Client: The site on dephospho-CoA kinase is mostly helical, with nonpolar side chains lying among charged and polar ones. How can an antibody cover the greasy parts without leaving polar groups unpartnered?

The target sequence is MKIIGLTGSIAMGKSTTASFFKQAGIPVFSADEAVQQLYKSNPTVSLIARIFPDVVENGRVNNQELSKILAKDHEKLQILEKTIHPLVRKKEQKFIEKARQQGKELVVLDIPLLFETKSESRVDSVVVVSAPPEIQKKRAMSRPNMSEEKFAILNNRQMSDEEKKERADFVIDTGKDLEDTRKQVLHVIKKLSKDPSLKN

The starting Fv is VH: EVQLVQSGGDLVQPGGSLRLSCAVSGFTLSRQAMTWVRQAPGRGLEWVSLIVGKNTIEYADSVKGRFTISRDNSKNTLYLQMNSLRVEDTAVYYCARYNVNGPGGLGLDYWGQGTLVTVSS VL: DIQMTQSPSALSASVGDRVTITCQASQDIYSRLNWYQQKPGKAPKLLIYDASSLHTGVPSRFSGGGSGTDFTFTISSLQPEDIATYYCHQYLGWTETFGQGTKVELK

A model of the two together, with the target as the first chain:
Amino acid sequence: MKIIGLTGSIAMGKSTTASFFKQAGIPVFSADEAVQQLYKSNPTVSLIARIFPDVVENGRVNNQELSKILAKDHEKLQILEKTIHPLVRKKEQKFIEKARQQGKELVVLDIPLLFETKSESRVDSVVVVSAPPEIQKKRAMSRPNMSEEKFAILNNRQMSDEEKKERADFVIDTGKDLEDTRKQVLHVIKKLSKDPSLKN
Amino acid sequence: EVQLVQSGGDLVQPGGSLRLSCAVSGFTLSRQAMTWVRQAPGRGLEWVSLIVGKNTIEYADSVKGRFTISRDNSKNTLYLQMNSLRVEDTAVYYCARYNVNGPGGLGLDYWGQGTLVTVSS
Amino acid sequence: DIQMTQSPSALSASVGDRVTITCQASQDIYSRLNWYQQKPGKAPKLLIYDASSLHTGVPSRFSGGGSGTDFTFTISSLQPEDIATYYCHQYLGWTETFGQGTKVELK
């Protein structure tokens, strides 16, 4: 079984690309979805309660209060990330094992900060999602609560798109239409798959 | 300087009641996770209760329904109300604080001096 | 509840000896384990938090390791002032558990 690491800078179309892998029958693990699920359950809630007593009420995390604290305090953000990271990794490991038991030939790990966290060693192939900078900015600005200042901050905290593309095994260009993106996804599947049935 | 000063330990009969106090200084009690831990004579440490945030409270099964943890933020004081006391509740009781300063984990970094509760007929 | 099994319950060692204490959890607690030292008549003192992180002011001869269910605590070279009882402590969920303790004595 080959493990594909899917990554890309903000607003490059990674979620759309992930959906095309899913539509092709390839299991996809989303780190962001795993984090959202963890925030609703123990042991995450009990650990957060000890770290951030003010954000837990009636056994539940108040995400709005937590977000306010994290926006102002980089040290507390690092504490939270270190707390959550092992829990996400365990969910990821269970996902991989389940796919292996099911005889899957390919899986995708959706890892937004793949290079920044040095996660290349956990995957067999790296796929970078990219679009022209003007398209990236247009997509980012169409999101609620986005500003030019916020986009610049988020984009500058990550490895450059150019450096990501240089390290990638495959680049998916989302700068055209959705069908062009889907065809590129199918091409990646074909190149990495030994099973002709995965080559819709 | 962080300090936890305990009081309220006594000799009581089975079925009696007692309230332990833990007066804190050097931090704001309402903003901290606080715990009670007890130690029977010659025995190990046993967790008793946790209070976190506004109204998040947990107890060990051995004390549920009999013990109540609370705090008075105006006095910066943590309490443990112990009712229906049993001989097996005989222990030194400690209050302790979870520290959130520093990267990653939590320890009980400051402890009260302990107070002895003796339940005997 | 998560059960903590600490071993050994007691040991005797000479000054300069390497001392190892183990703690086993009944389920995965990740790295959510602390180590405390307690001397007679005193409150416990935090030595190690999060399985392996040394608390401020604790001598470097103390160390911790492990994750998941199996944890170790080590004194690399026992000193006379290290004579105490040592406890592991898990805090993963809402309820907490201590190991039964390990009494360390001089030979």

Consultant: That depends on each position's surroundings. All structures and binding effects here are model predictions, and experiments might show otherwise. Numbering runs sequentially along each chain, without an antibody scheme. HC and LC mark the binder's heavy and light chains; unmarked residues are the target's.

Client: Does LC D28Q+W94Q weaken the interaction?

Consultant: Yes, it is predicted to weaken greatly. LC Asp28 forms a salt bridge with Lys90, while LC Trp94 hydrogen-bonds to Asn42 and lies against Val45, Ser46 and Ala49. Glutamine offers neither the charge nor the broad ring. The candidate has no reliable pose, and either mutation could be responsible.

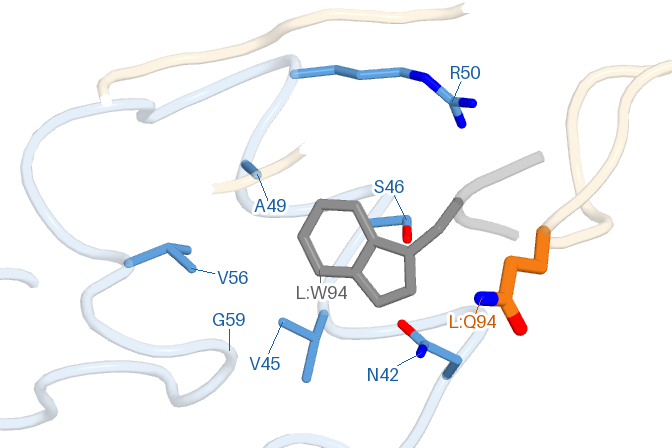
LC W94Q near Asn42, Val45, Ser46 and Ala49, with the old side chain gray, the new orange and the target blue. The close-ups each come from a single predicted structure, whose polar contacts are dashed; the text follows the consensus of the predictions, so the two can differ.

Client: Does LC Y91V+E96Q bind less or more avidly?

Consultant: Far less avidly, by prediction. In CDR-L3, LC Tyr91 rests against Leu47 and Arg50, and LC Glu96 pairs with that arginine's charge. No dependable pose emerges, plausibly because Arg50 loses aromatic cover and a countercharge together.

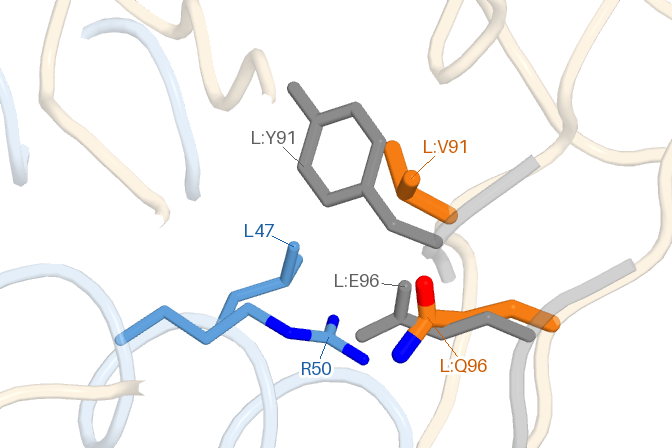
LC Y91V+E96Q beside Leu47 and Arg50.

Client: Is LC Y30F worth pursuing?

Consultant: Yes, it is predicted to bind better and becomes the working design. Either ring at this CDR-L1 position contacts Pro86, Leu87 and Lys90, so the largely nonpolar patch may simply prefer no hydroxyl. Elsewhere, HC Lys54 gains bonds to Val56 and Glu57, and HC Thr56 meets Gly59, while LC Arg32 leaves Thr83.

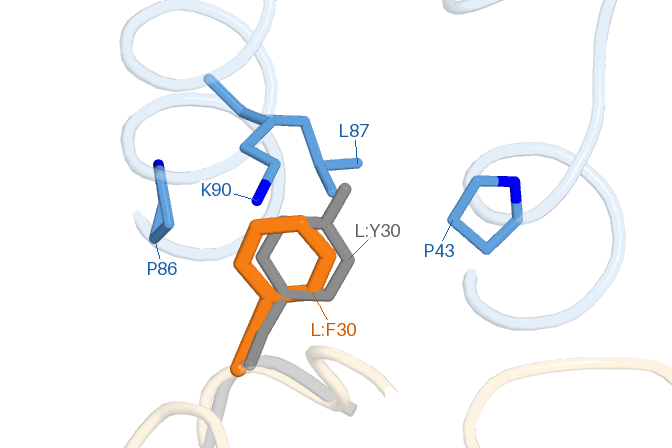
LC Y30F with Pro86, Leu87 and Lys90.

Client: True or false: HC P103N + LC S31K changes binding very little.

Consultant: False; predicted binding improves, and both mutations carry forward. HC Pro103 grazes Ile79 and Lys82, and asparagine grazes only Lys82. Neither residue at LC 31 makes a stable contact, and the recent heavy-chain gains disappear. The contacts do not explain this result.

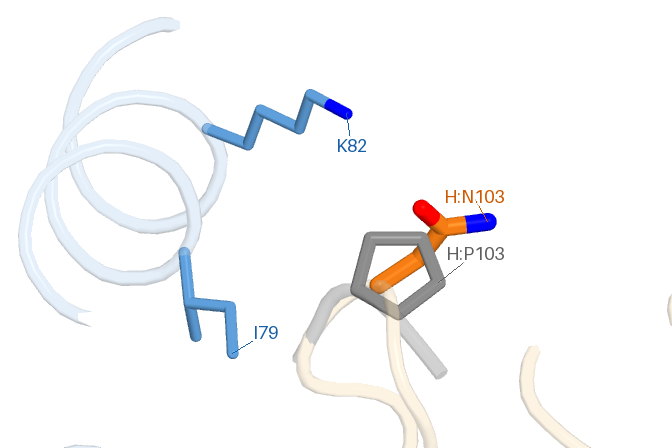
HC P103N near Ile79 and Lys82.

Client: Does HC Q32A weaken the interaction?

Consultant: No, the modelled interaction is essentially unaffected, so the working design stays. Glutamine and alanine both just brush Pro53, suggesting that this CDR-H1 side chain contributes little. Neighboring HC Arg31 gains contact with Asp54 without evident benefit.

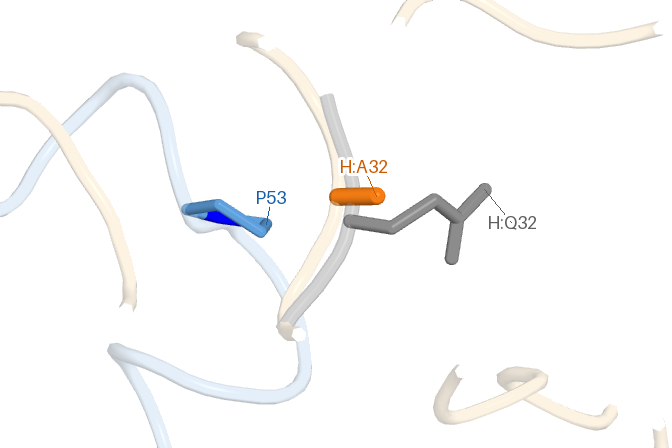
HC Q32A beside Pro53.

Client: Does HC T56G + LC L92F bind less or more avidly?

Consultant: Much less avidly, the prediction says, with no trustworthy pose. HC Thr56 in CDR-H2 hydrogen-bonds to the backbone of Asn58 and Gly59. LC Leu92 touches Pro43 and bonds through its backbone to Ser46. Glycine removes a hydroxyl and loosens the loop, while phenylalanine may fit poorly; their effects cannot be separated.

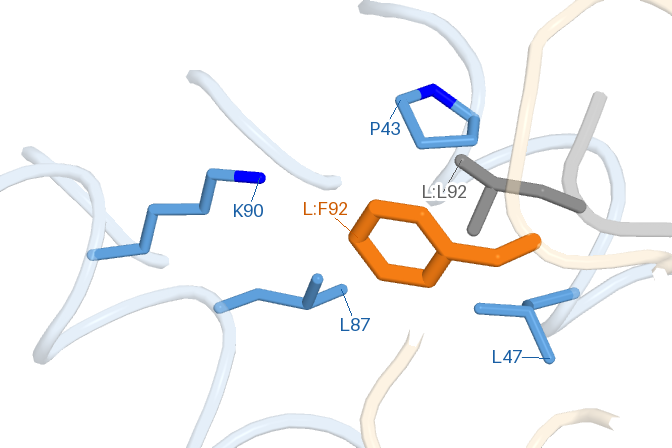
LC L92F near Pro43, Leu47, Leu87 and Lys90.

Client: Is HC G102T + LC R32Y worth pursuing?

Consultant: Yes, computed binding is better, making this the working design. LC Arg32 touches only Leu47, whereas tyrosine spans Leu47, Thr83 and Leu87 and hydrogen-bonds to the Thr83 backbone. A ring with a polar tip seems suited to that mixed surface. The HC Gly104 backbone also bonds to Thr83, and the Ser46 bond passes from LC Leu92 to LC Gly93. HC Thr102 only skims Ile79 and Lys82, though it may share the credit.

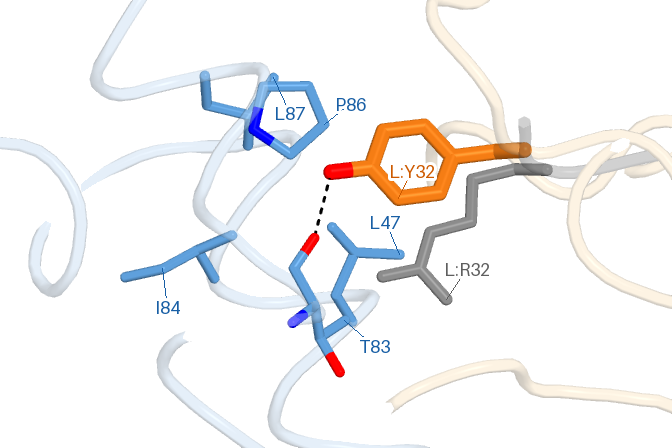
LC R32Y among Leu47, Thr83 and Leu87.

Client: True or false: HC N55W + LC Y91R changes binding very little.

Consultant: False; predicted binding deteriorates sharply. HC Asn55 hydrogen-bonds to Asn58, including its backbone, while tryptophan merely leans on Glu57. Arginine at LC 91 keeps little of tyrosine's contact with Leu47 and Arg50, and brings like charges together. Both mutations could hurt.

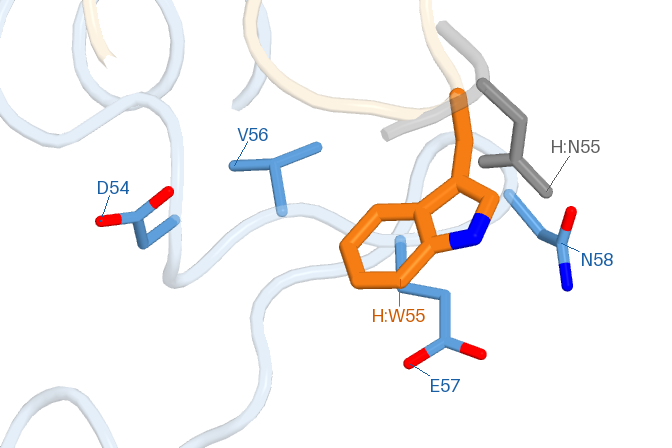
HC N55W near Glu57 and Asn58.

Client: Does HC T102I weaken the interaction?

Consultant: No, it is predicted to be about the same, and threonine stays. Isoleucine trades faint contact with Ile79 and Lys82 for packing against Glu75. A charged neighbor probably offers little reward for extra hydrocarbon at this CDR-H3 position.

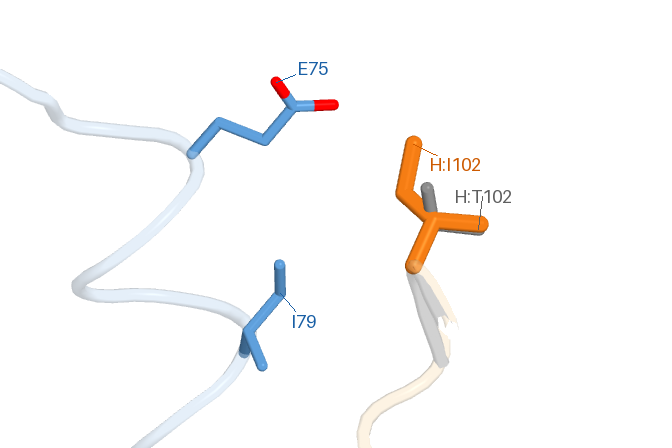
HC T102I with Glu75 and Ile79.

Client: Does LC F30Y+Y32R bind less or more avidly?

Consultant: Less avidly, as modelled. Both positions revert to their starting residues. LC Tyr30 keeps the same partners, but LC Arg32 retains only Leu47. The Thr83 bonds from LC Tyr32 and HC Gly104 vanish, and a new bond from HC Asn103 to Lys82 apparently cannot compensate. This supports the two discarded rings as a pair.

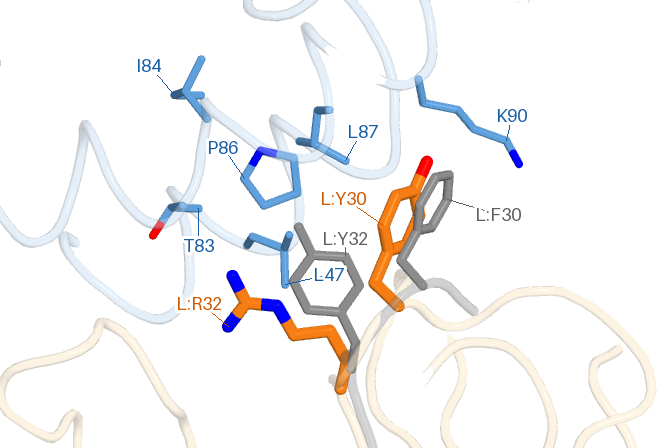
LC F30Y+Y32R near Leu47, Thr83, Pro86, Leu87 and Lys90.

Client: Is HC A33W+T56V worth pursuing?

Consultant: No, it is expected to bind far worse and finds no convincing pose. HC Ala33 in CDR-H1 sits against Arg50, where tryptophan may be too large. HC Thr56 now rests on the target's Val56; valine would keep its shape but lose its hydroxyl. Crowding is a plausible cause, though neither mutation is tested alone.

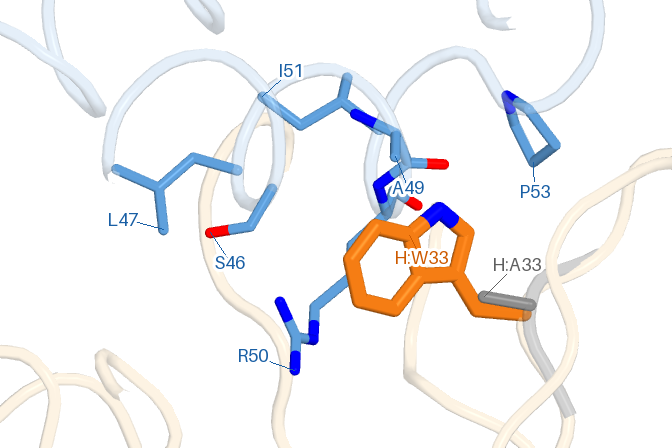
HC A33W, laid onto the earlier design's pose, near Ala49, Arg50 and Ile51.

Client: True or false: LC Y32W changes binding very little.

Consultant: False; computed binding deteriorates. Tryptophan still covers Leu47, Thr83 and Leu87, but tyrosine's hydrogen bond to the Thr83 backbone goes, as does the bond from HC Gly104. This single mutation suggests that aromatic bulk is insufficient, and that tyrosine's hydroxyl and fit matter.

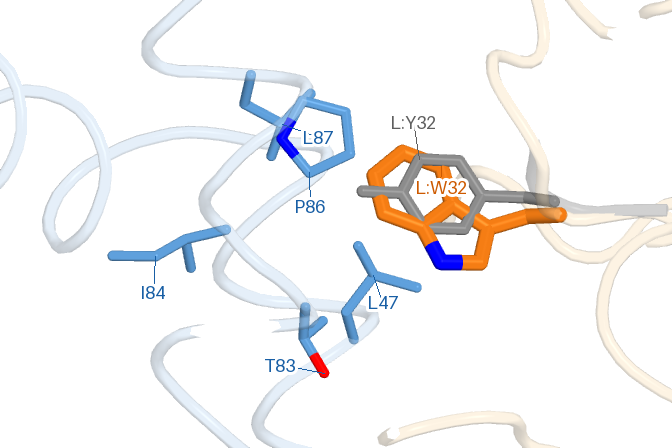
LC Y32W among Leu47, Thr83 and Leu87.

Client: Does HC T102Y+G104F weaken the interaction?

Consultant: Yes, the prediction is weaker. HC Tyr102 finds no lasting partner in place of threonine's light contacts. HC Phe104 reaches Glu75, Ile79 and Lys82 but gives up glycine's backbone bond to Thr83. Glycine may allow a close approach that is worth more than the added packing.

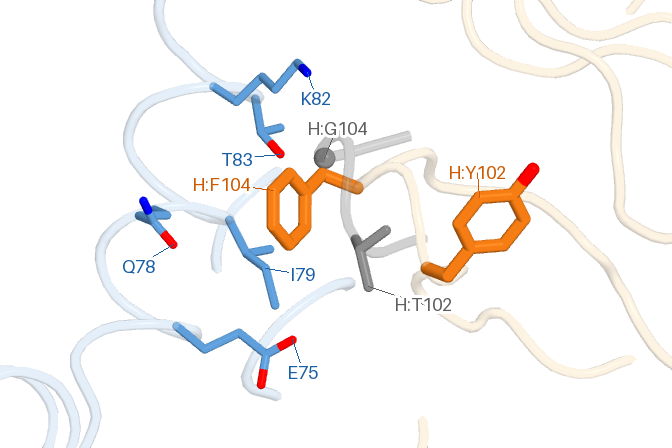
HC T102Y+G104F near Glu75, Ile79, Lys82 and Thr83.

Client: Does LC K31Y+L92Y bind less or more avidly?

Consultant: Less avidly, in the prediction. In the working design, LC Lys31 now hydrogen-bonds to the Lys82 backbone and touches Pro86; tyrosine keeps only Pro86. LC Tyr92 meets Pro43 just as leucine does. The lost bond may explain the decline, although the second mutation could contribute.

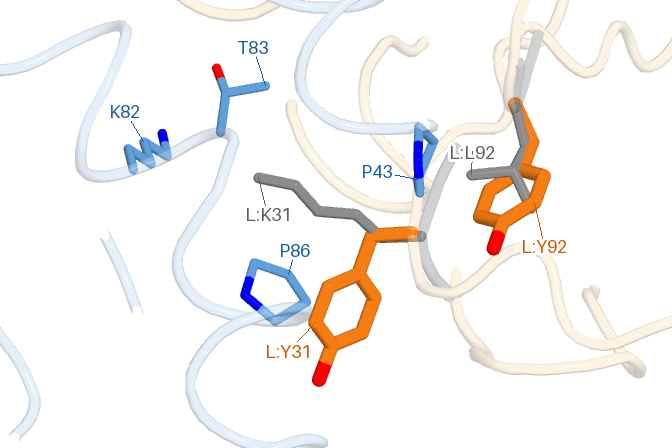
LC K31Y+L92Y with Pro43, Lys82 and Pro86.

Client: Is HC G104L + LC W94T worth pursuing?

Consultant: No, predicted binding is far worse, without a credible pose. Leucine may disturb the HC Gly104 backbone bond to Thr83. Threonine is probably too small to replace LC Trp94, which bonds to Asn42 and covers Val45, Ser46, Ala49 and Gly59. Both candidates lacking this tryptophan fare badly, but each carries another mutation.

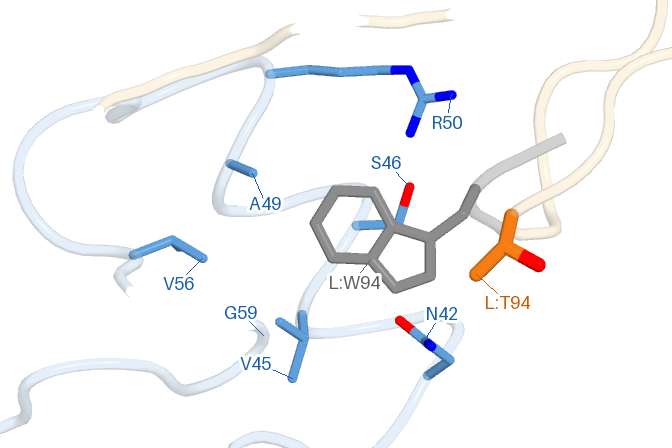
LC W94T near Asn42, Val45, Ala49 and Gly59.

Client: Which design is best overall?

Consultant: The one carrying HC G102T+P103N and LC Y30F+S31K+R32Y. It has a confidently modelled interface and is predicted to bind far better than the start.

Its sequence is VH: EVQLVQSGGDLVQPGGSLRLSCAVSGFTLSRQAMTWVRQAPGRGLEWVSLIVGKNTIEYADSVKGRFTISRDNSKNTLYLQMNSLRVEDTAVYYCARYNVNTNGGLGLDYWGQGTLVTVSS VL: DIQMTQSPSALSASVGDRVTITCQASQDIFKYLNWYQQKPGKAPKLLIYDASSLHTGVPSRFSGGGSGTDFTFTISSLQPEDIATYYCHQYLGWTETFGQGTKVELK

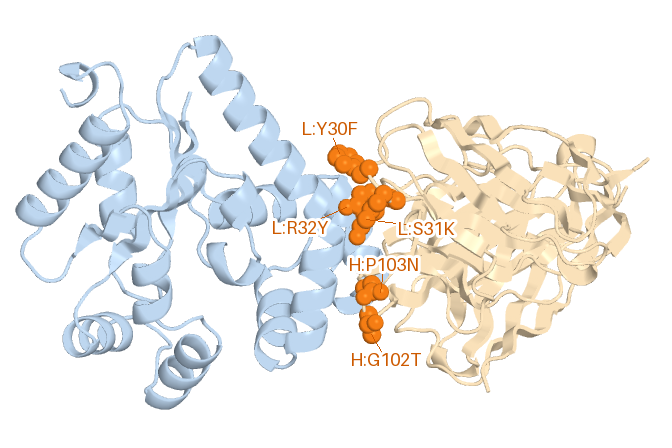
The final complex, with the target pale blue, the binder pale orange and the changed side chains as orange spheres.

Client: What does this target want from a binder?

Consultant: The predictions favor enclosing Arg50 with acidic LC Glu96, aromatic LC Tyr91 and HC Tyr98, and small HC Ala33, while aliphatic HC Val100 and HC Leu106 cover Ile51. They favor a broad ring at LC 94 over Val45 and Ala49, phenylalanine at LC 30 against Pro86 and Leu87, and tyrosine at LC 32 to combine packing with a bond to Thr83. Polar partners appear useful too: LC Lys31 for the Lys82 backbone, HC Asn55 for Asn58, and the HC Gly104 backbone for Thr83.

The modelled results argue against trading those hydrogen bonds for bulk, shrinking LC Trp94, or crowding Arg50 or removing its countercharge, although most of that evidence comes from paired mutations. HC 32 and HC 102 each tolerate a substitution, with no predicted gain.